Side-chain replacements in a nanobody designed against an MmcQ-like protein

The target was an MmcQ-like protein from Bacillota, possibly a single domain of it.

Target sequence: MLELRQYCLDKKGAAEDFPFGEDIHVMKVGGKMFALLATGENGLQISLKCEPDLAETLRFQYQAIKPGYHLNKRHWNTVEVDGTVPEQELLSQIDLSYHLVFKGLPKAKQQLIHS

Starting nanobody sequence: QVQLQESGGGLVQAGGSLRLSCAASGHTSSIYIMGWFRQAPGKEREFVGAINLGDGSTSYADSVKDRFTISRDNAKNTVYLEMNNLKPEDTAVYYCAATEEEGSLELLPYLDSYWGQGTQVTVSS

The predicted pose of the binder on its target:
Amino acid sequence: MLELRQYCLDKKGAAEDFPFGEDIHVMKVGGKMFALLATGENGLQISLKCEPDLAETLRFQYQAIKPGYHLNKRHWNTVEVDGTVPEQELLSQIDLSYHLVFKGLPKAKQQLIHS
Amino acid sequence: QVQLQESGGGLVQAGGSLRLSCAASGHTSSIYIMGWFRQAPGKEREFVGAINLGDGSTSYADSVKDRFTISRDNAKNTVYLEMNNLKPEDTAVYYCAATEEEGSLELLPYLDSYWGQGTQVTVSS
Repeated sequence: MLELRQYCLDKKGAAEDFPFGEDIHVMKVGGKMFALLATGENGLQISLKCEPDLAETLRFQYQAIKPGYHLNKRHWNTVEVDGTVPEQELLSQIDLSYHLVFKGLPKAKQQLIHS
Repeated sequence: QVQLQESGGGLVQAGGSLRLSCAASGHTSSIYIMGWFRQAPGKEREFVGAINLGDGSTSYADSVKDRFTISRDNAKNTVYLEMNNLKPEDTAVYYCAATEEEGSLELLPYLDSYWGQGTQVTVSS
């Protein structure tokens, strides 16, 4: 939780919110979610935005990667952080999610965050 | 592609009631959640409430809980916001939002949405 949480928060303009109470962390940029961190039955989970084709490819490649829990399953994956997904891959998926969400913000908001 | 049109705004005295409507058109079969936001002059746009079009469940911001009710018509193309016991603090432009994201209702403020043009609600003291 803490290492992934901090990695998310180190992203430029990243902020944290708790719409479900303190046990679920919503990581946002410009008010829009790019990561959701929660503890599930089998340990830490992180939900991330992804391009639809890549999201399906990742689910095929990794048993620990599943359709986004309570999210749009075309654009979101939920990753069980159980060690079977390499750390480098997980950080890359966080970077991608942040990028996709940031680029979807209005240009004025992107500029405010960038500065 | 989805278009949203709000209606029903206006001037009302404190303690009064008003019902807003949001009509959706276009590819509406892909919409999972519809909701309402508002923006008062000089303030950030804030979440008011949302409804899941599949199971009819609703969620509301604490500031309007017990005073506002979200409902939908049988065709699921129109969502209503019934506002009761209105206060001057409720004065704002009210926006309808819709998302193709399946998420929990509490996530609507954090998800990408289609937006309407807004309808003005003014509550006089």

The target site comprised strand residues Asp17, Ile24, Val26, Lys28, Lys32, Met33, Leu36 and Trp76, and loop residues Pro19, Phe20, Gly31 and Tyr69 through Lys73. The nanobody, numbered sequentially rather than by an antibody scheme, approached it through CDR3, where all replacements lay unless noted. Every structure, and every gain, loss or lack of change in binding, was computed rather than measured. Each mutant was made from and compared with the best design so far, called the reference.

The first mutant combined G103Q, L107I and Y110N. Gly103 had grazed target His70 and Leu71, and Leu107 had packed against target Phe20, Met33 and Leu36. Tyr110 had lain against target Asp17, Pro19, Val26, Lys28 and Met33, hydrogen bonding to Asp17 and, backbone to backbone, to Met33. With these replacements, predicted binding was greatly diminished, and the reference stood. No reliable pose emerged. Asparagine probably could not cover the surface that the ring had, although the other replacements may have contributed.

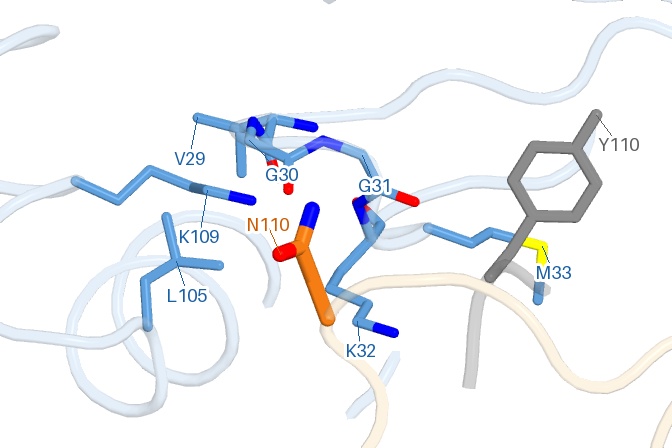
Y110N, overlaid on the reference pose, near target Gly31, Lys32 and Met33, with the old side chain gray, the new one orange and target residues blue. Throughout, dashed lines are the polar contacts of just the one model drawn; the text counts only contacts that most of the models share.

E102D and G103S altered residues at the edge of the site, Glu102 having brushed target His70 through Lys73 and Gly103 only His70 and Leu71. The computed call was no real difference, and neither was retained. Ser103 packed on target Leu71, while the shorter Asp102 still skimmed the loop but missed Lys73. Such marginal contacts apparently counted for little.

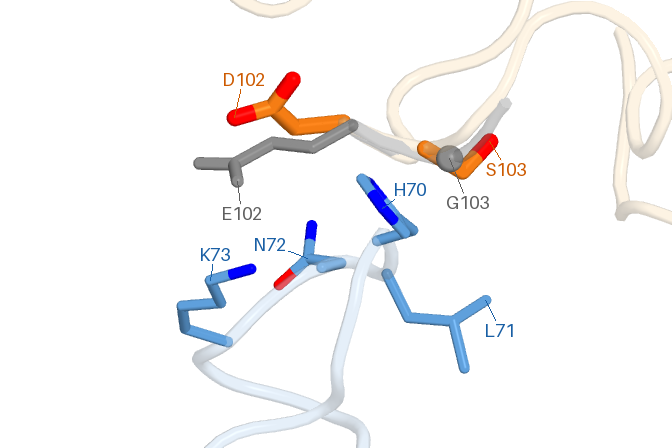
E102D and G103S beside target His70, Leu71, Asn72 and Lys73.

E102Y, E106L and L107Q were made together. Glu102 had been peripheral, Glu106 had rested on target Phe20, and Leu107 had occupied the patch formed by target Phe20, Met33 and Leu36. Predicted binding went down sharply, and the mutant was dropped. Its pose was uncertain. Placing a polar amide on a hydrophobic patch was a plausible cause, though not an isolated one.

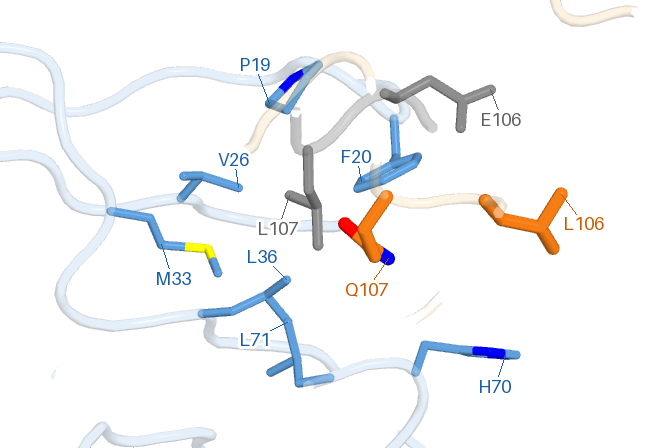
L107Q and E106L with target Pro19, Phe20, Met33 and Leu36.

The next mutant carried E101H, L107F and Y110N. Glu101 had lightly touched target Lys49, Asn72 and Trp76, whereas Leu107 and Tyr110 had flanked target Met33. Modelling suggested much poorer binding, leaving the reference unchanged. The nanobody could not be placed with confidence. Phenylalanine may have been too bulky for the leucine's space, or asparagine too small and polar for the tyrosine's.

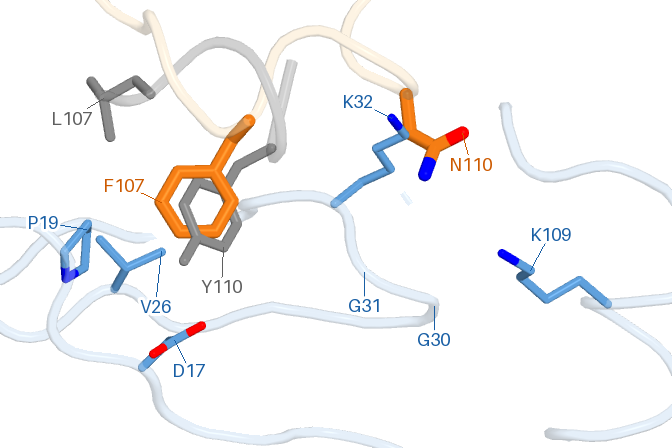
Y110N and L107F, overlaid on the reference pose, near target Asp17, Pro19, Val26 and Lys32.

E100P, L107F and Y110W replaced a glutamate with no steady target contact and the same two residues around target Met33. In their presence, computed binding appeared far weaker, and they were discarded. No dependable pose was found. Two larger side chains could have crowded the interface, and proline could have distorted the loop backbone.

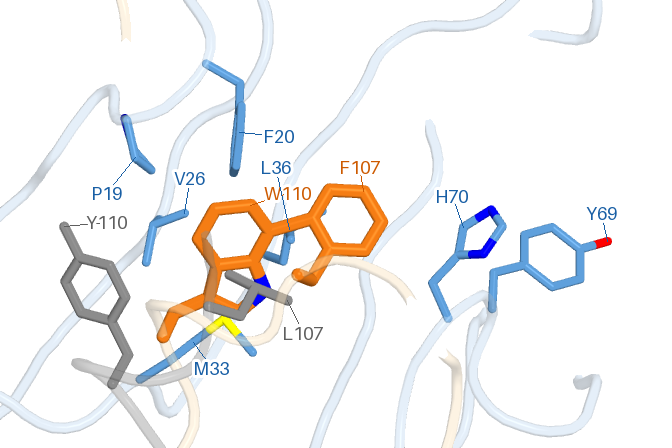
Y110W and L107F with target Pro19, Phe20, Val26, Met33 and Leu36.

L107Q was paired with L111A. Leu107 had covered the hydrophobic patch beside target Phe20, and Leu111 had made a backbone hydrogen bond to target Lys32. The prediction was a much worse binder, so the starting design remained the reference. The pose was unresolved. Alanine can make the same backbone bond, which pointed to lost hydrophobic surface at one or both positions.

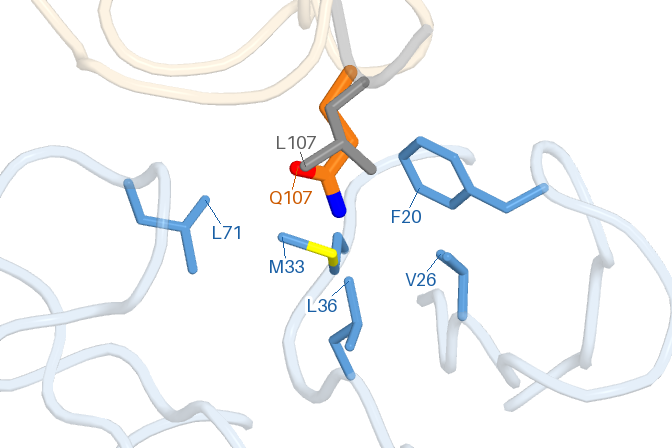
L107Q, overlaid on the reference pose, with target Phe20, Val26, Met33, Leu36 and Leu71.

S104Y, L111F and D112E followed. Ser104 had packed on target Phe20, Leu111 had bonded through its backbone to target Lys32, and Asp112 had just reached target Lys49. Predicted binding went up greatly, and this mutant became the reference. Tyr104 contacted both Phe20 and His70 of the target, Phe111 kept the backbone bond and added packing on target Leu71, and Glu112 grazed target Lys32 and Gly104. The rings probably buried more surface, but no single replacement could be credited.

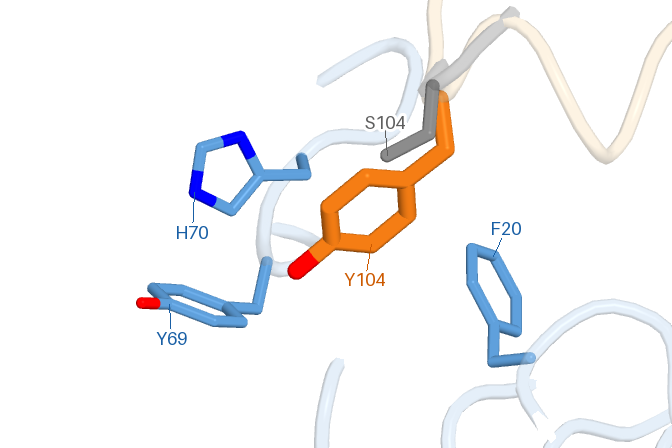
S104Y with target Phe20, Tyr69 and His70.

G103M added a side chain where glycine had skimmed target His70 and Leu71. Calculation suggested better binding, and the replacement was carried forward. Met103 only brushed target His70, which did not explain the gain. Elsewhere, Glu101 acquired a hydrogen bond to target Asn72, Tyr110 packed on target Lys32, and Phe111 packed on target Met33 while losing its backbone bond to Lys32. The loop may therefore have settled differently.

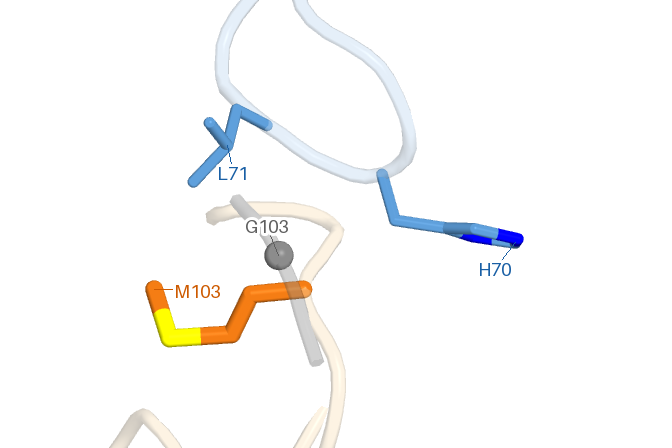
G103M beside target His70 and Leu71.

Y104R and Y110F exchanged two tyrosines. Tyr104 had contacted target Phe20 and His70, and Tyr110 had spanned the surface from target Asp17 to Met33, hydrogen bonding to both. With the pair, predicted binding was enhanced, making this the new reference. Arg104 kept the packing and added a backbone-to-backbone hydrogen bond with target His70. Phe110 lost the Asp17 hydrogen bond and the Lys32 contact but retained the rest, while Phe111 came off target Leu71. The hydroxyl at position 110 thus seemed dispensable.

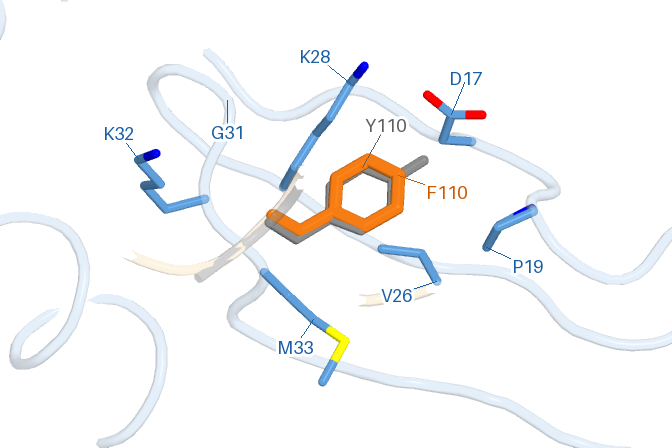
Y110F with target Asp17, Pro19, Val26, Lys28 and Met33.

F111L and E112Y were tested next. In the current reference, Phe111 packed on target Met33 and Trp76, and Glu112 formed a salt bridge with target Lys32. The computed verdict was far worse, and both were set aside. No trustworthy pose remained. Leucine had been compatible with a pose in the starting design, so losing the charge pair may have mattered alongside losing the ring.

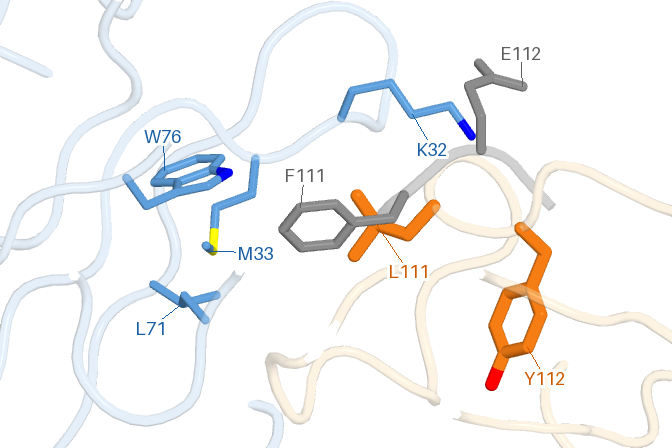
F111L and E112Y, overlaid on the reference pose, with target Lys32, Met33, Leu71 and Trp76.

R104Y alone restored tyrosine where arginine had packed on target Phe20 and His70 and paired with the His70 backbone. Predicted binding went down, and arginine was kept. Tyr104 preserved the packing and hydrogen bonded to target His70, but the backbone pairing disappeared, as did another between Glu102 and target Asn72. Arginine apparently let CDR3 align better with this target loop.

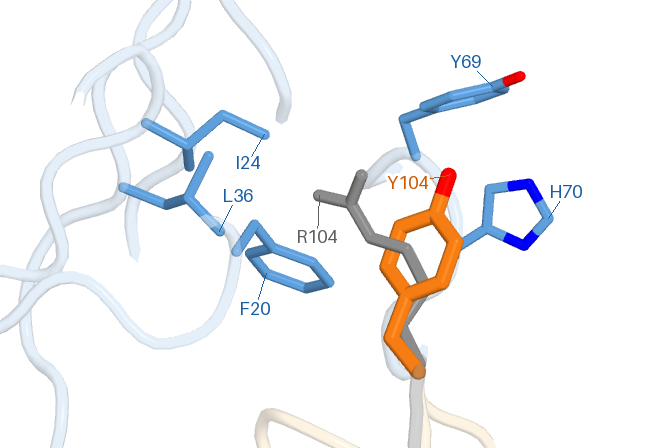
R104Y with target Phe20, Ile24, Leu36, Tyr69 and His70.

I31V, in CDR1, was combined with P109E. Ile31 had made no lasting target contact, and Pro109 had grazed target Gly31 and Lys32. The model suggested much poorer binding, and the reference was retained. Val31 remained out of contact, whereas Glu109 brought a negative charge near target Asp17. Phe111 regained its Lys32 backbone bond and Leu71 packing on the target, but Glu112 lost its salt bridge. Repulsion and the loss of proline's backbone restraint were the likelier causes.

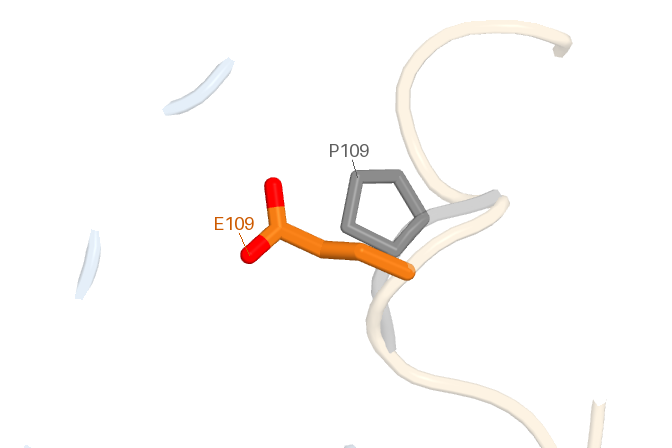
P109E, with no target residue close enough to be drawn.

F111Q substituted an amide for the ring lying on target Met33 and Trp76. In its presence, predicted binding was severely diminished, so phenylalanine stayed. The pose could no longer be assigned reliably. As the only replacement, it indicated that this position needed a nonpolar side chain against the methionine and tryptophan.

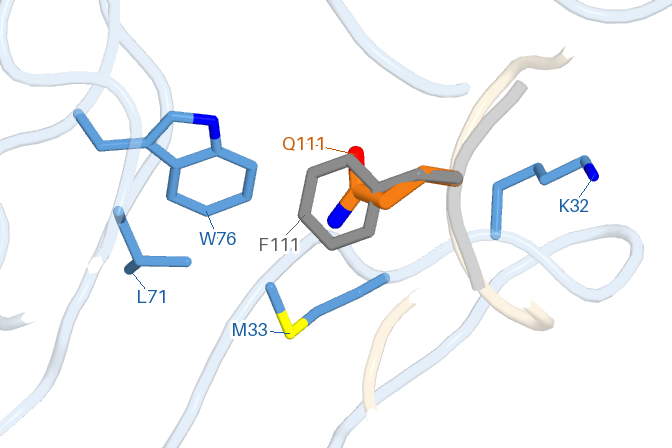
F111Q with target Lys32, Met33, Leu71 and Trp76.

F110W enlarged the ring that packed on target Asp17, Pro19, Val26, Lys28 and Met33. The predicted call was much worse, and it was not adopted. No convincing pose was obtained. Since both tyrosine and phenylalanine had fitted, the fused rings of tryptophan were probably too large, perhaps disturbing the backbone pairing with target Met33.

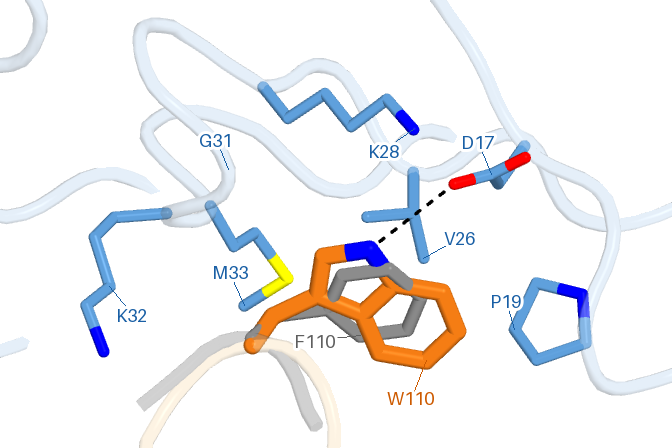
F110W with target Asp17, Pro19, Val26, Lys28 and Met33.

E106F, L108D and F110Y were introduced together. Glu106 had packed on target Pro19 and Phe20, Leu108 had had no steady target contact, and Phe110 had sat beside target Met33. Expected binding fell steeply, and the reference stood. The pose was again in doubt. Earlier references had accommodated Tyr110, so suspicion fell on the bulk at 106 or the new charge at 108.

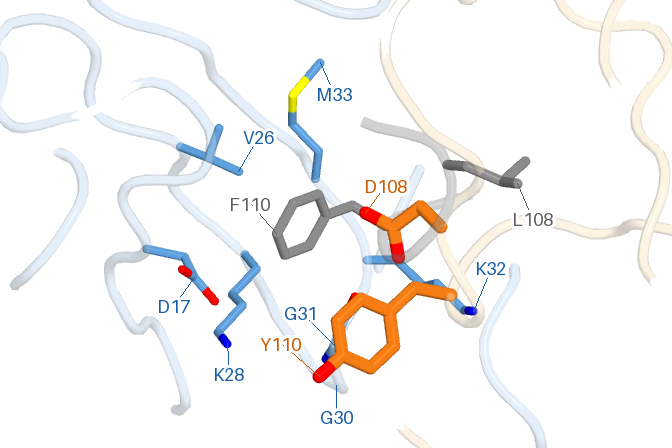
F110Y and L108D, overlaid on the reference pose, near target Asp17, Val26, Lys28 and Met33.

M103G and F111D replaced a methionine that skimmed target His70 and Leu71 and the ring on target Met33 and Trp76. Computation suggested far weaker binding, and neither was kept. The complex had no well-defined pose. Gly103 had supported a pose before, so the likelier cause was a carboxylate on a hydrophobic surface, in keeping with F111Q.

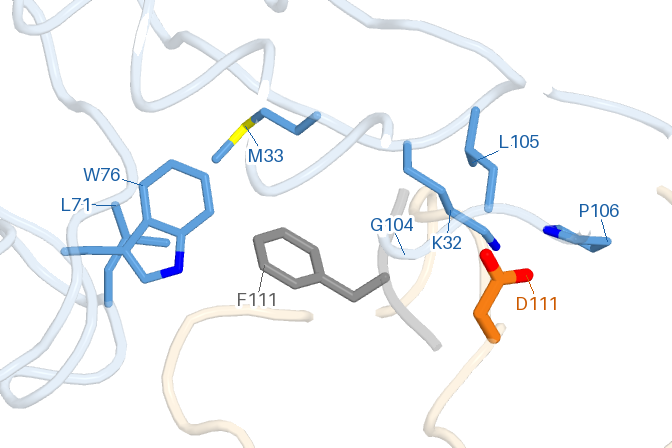
F111D, overlaid on the reference pose, with target Lys32, Met33, Leu71 and Trp76.

E102D was combined with R104L. Glu102 by now packed on target His70 and Leu71, paired with the Asn72 backbone and formed a salt bridge with Lys73, while Arg104 engaged target Phe20 and His70. With both replacements, modelled binding was greatly diminished, and the reference held. Leu104 retained the arginine's packing and backbone bond, but Asp102 merely grazed the target loop. The shorter acid probably could not reach Lys73. E102D had appeared harmless alongside G103S, but Glu102 had then had little to lose.

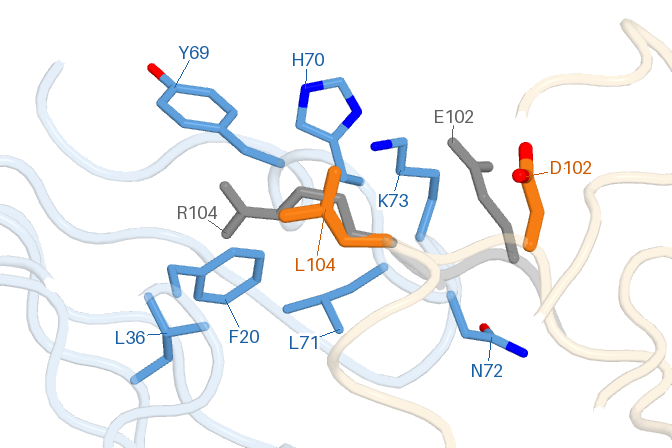
R104L and E102D with target Phe20, His70, Leu71, Asn72 and Lys73.

The best design overall was the reference established by Y104R and Y110F, which differed from the start by G103M, S104R, Y110F, L111F and D112E. It had a confidently modelled interface and was predicted to bind far better than the starting nanobody.

Final nanobody sequence: QVQLQESGGGLVQAGGSLRLSCAASGHTSSIYIMGWFRQAPGKEREFVGAINLGDGSTSYADSVKDRFTISRDNAKNTVYLEMNNLKPEDTAVYYCAATEEEMRLELLPFFESYWGQGTQVTVSS

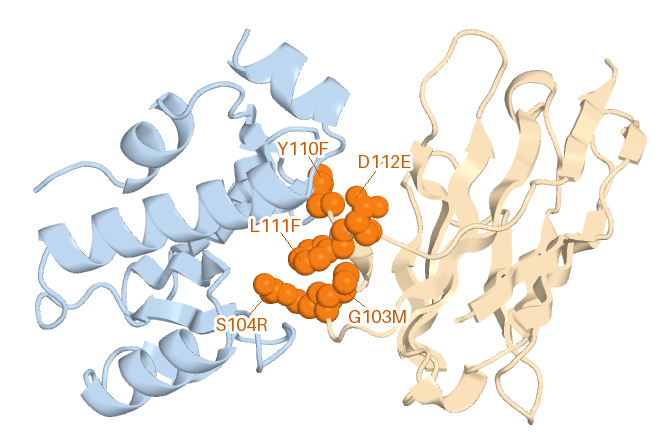
The final complex, with the target pale blue, the nanobody pale orange and side chains that differ from the start shown as orange spheres.

The predictions favored a CDR3 that surrounded target Met33 with closely fitted hydrophobic side chains. Position 110 suited a single aromatic ring, with its backbone paired to Met33, and position 111 suited phenylalanine against Met33 and Trp76. Leu107 covered target Phe20, Met33 and Leu36; every mutant that changed it fared much worse, although it was never changed alone. Around this core, the models favored Arg104 against target Phe20 and His70, Glu106 on target Pro19 and Phe20, and glutamates at 102 and 112 long enough to reach target Lys73 and Lys32. Backbone bonds to target His70 and Asn72 secured the loop, and Met103 appeared to help indirectly. The clearest things to avoid were tryptophan at 110 and a polar side chain at 111. Combined mutants also argued, less firmly, against a polar residue at 107, a shorter acid at 102, an uncharged residue at 112 and a negative charge at 109 near target Asp17.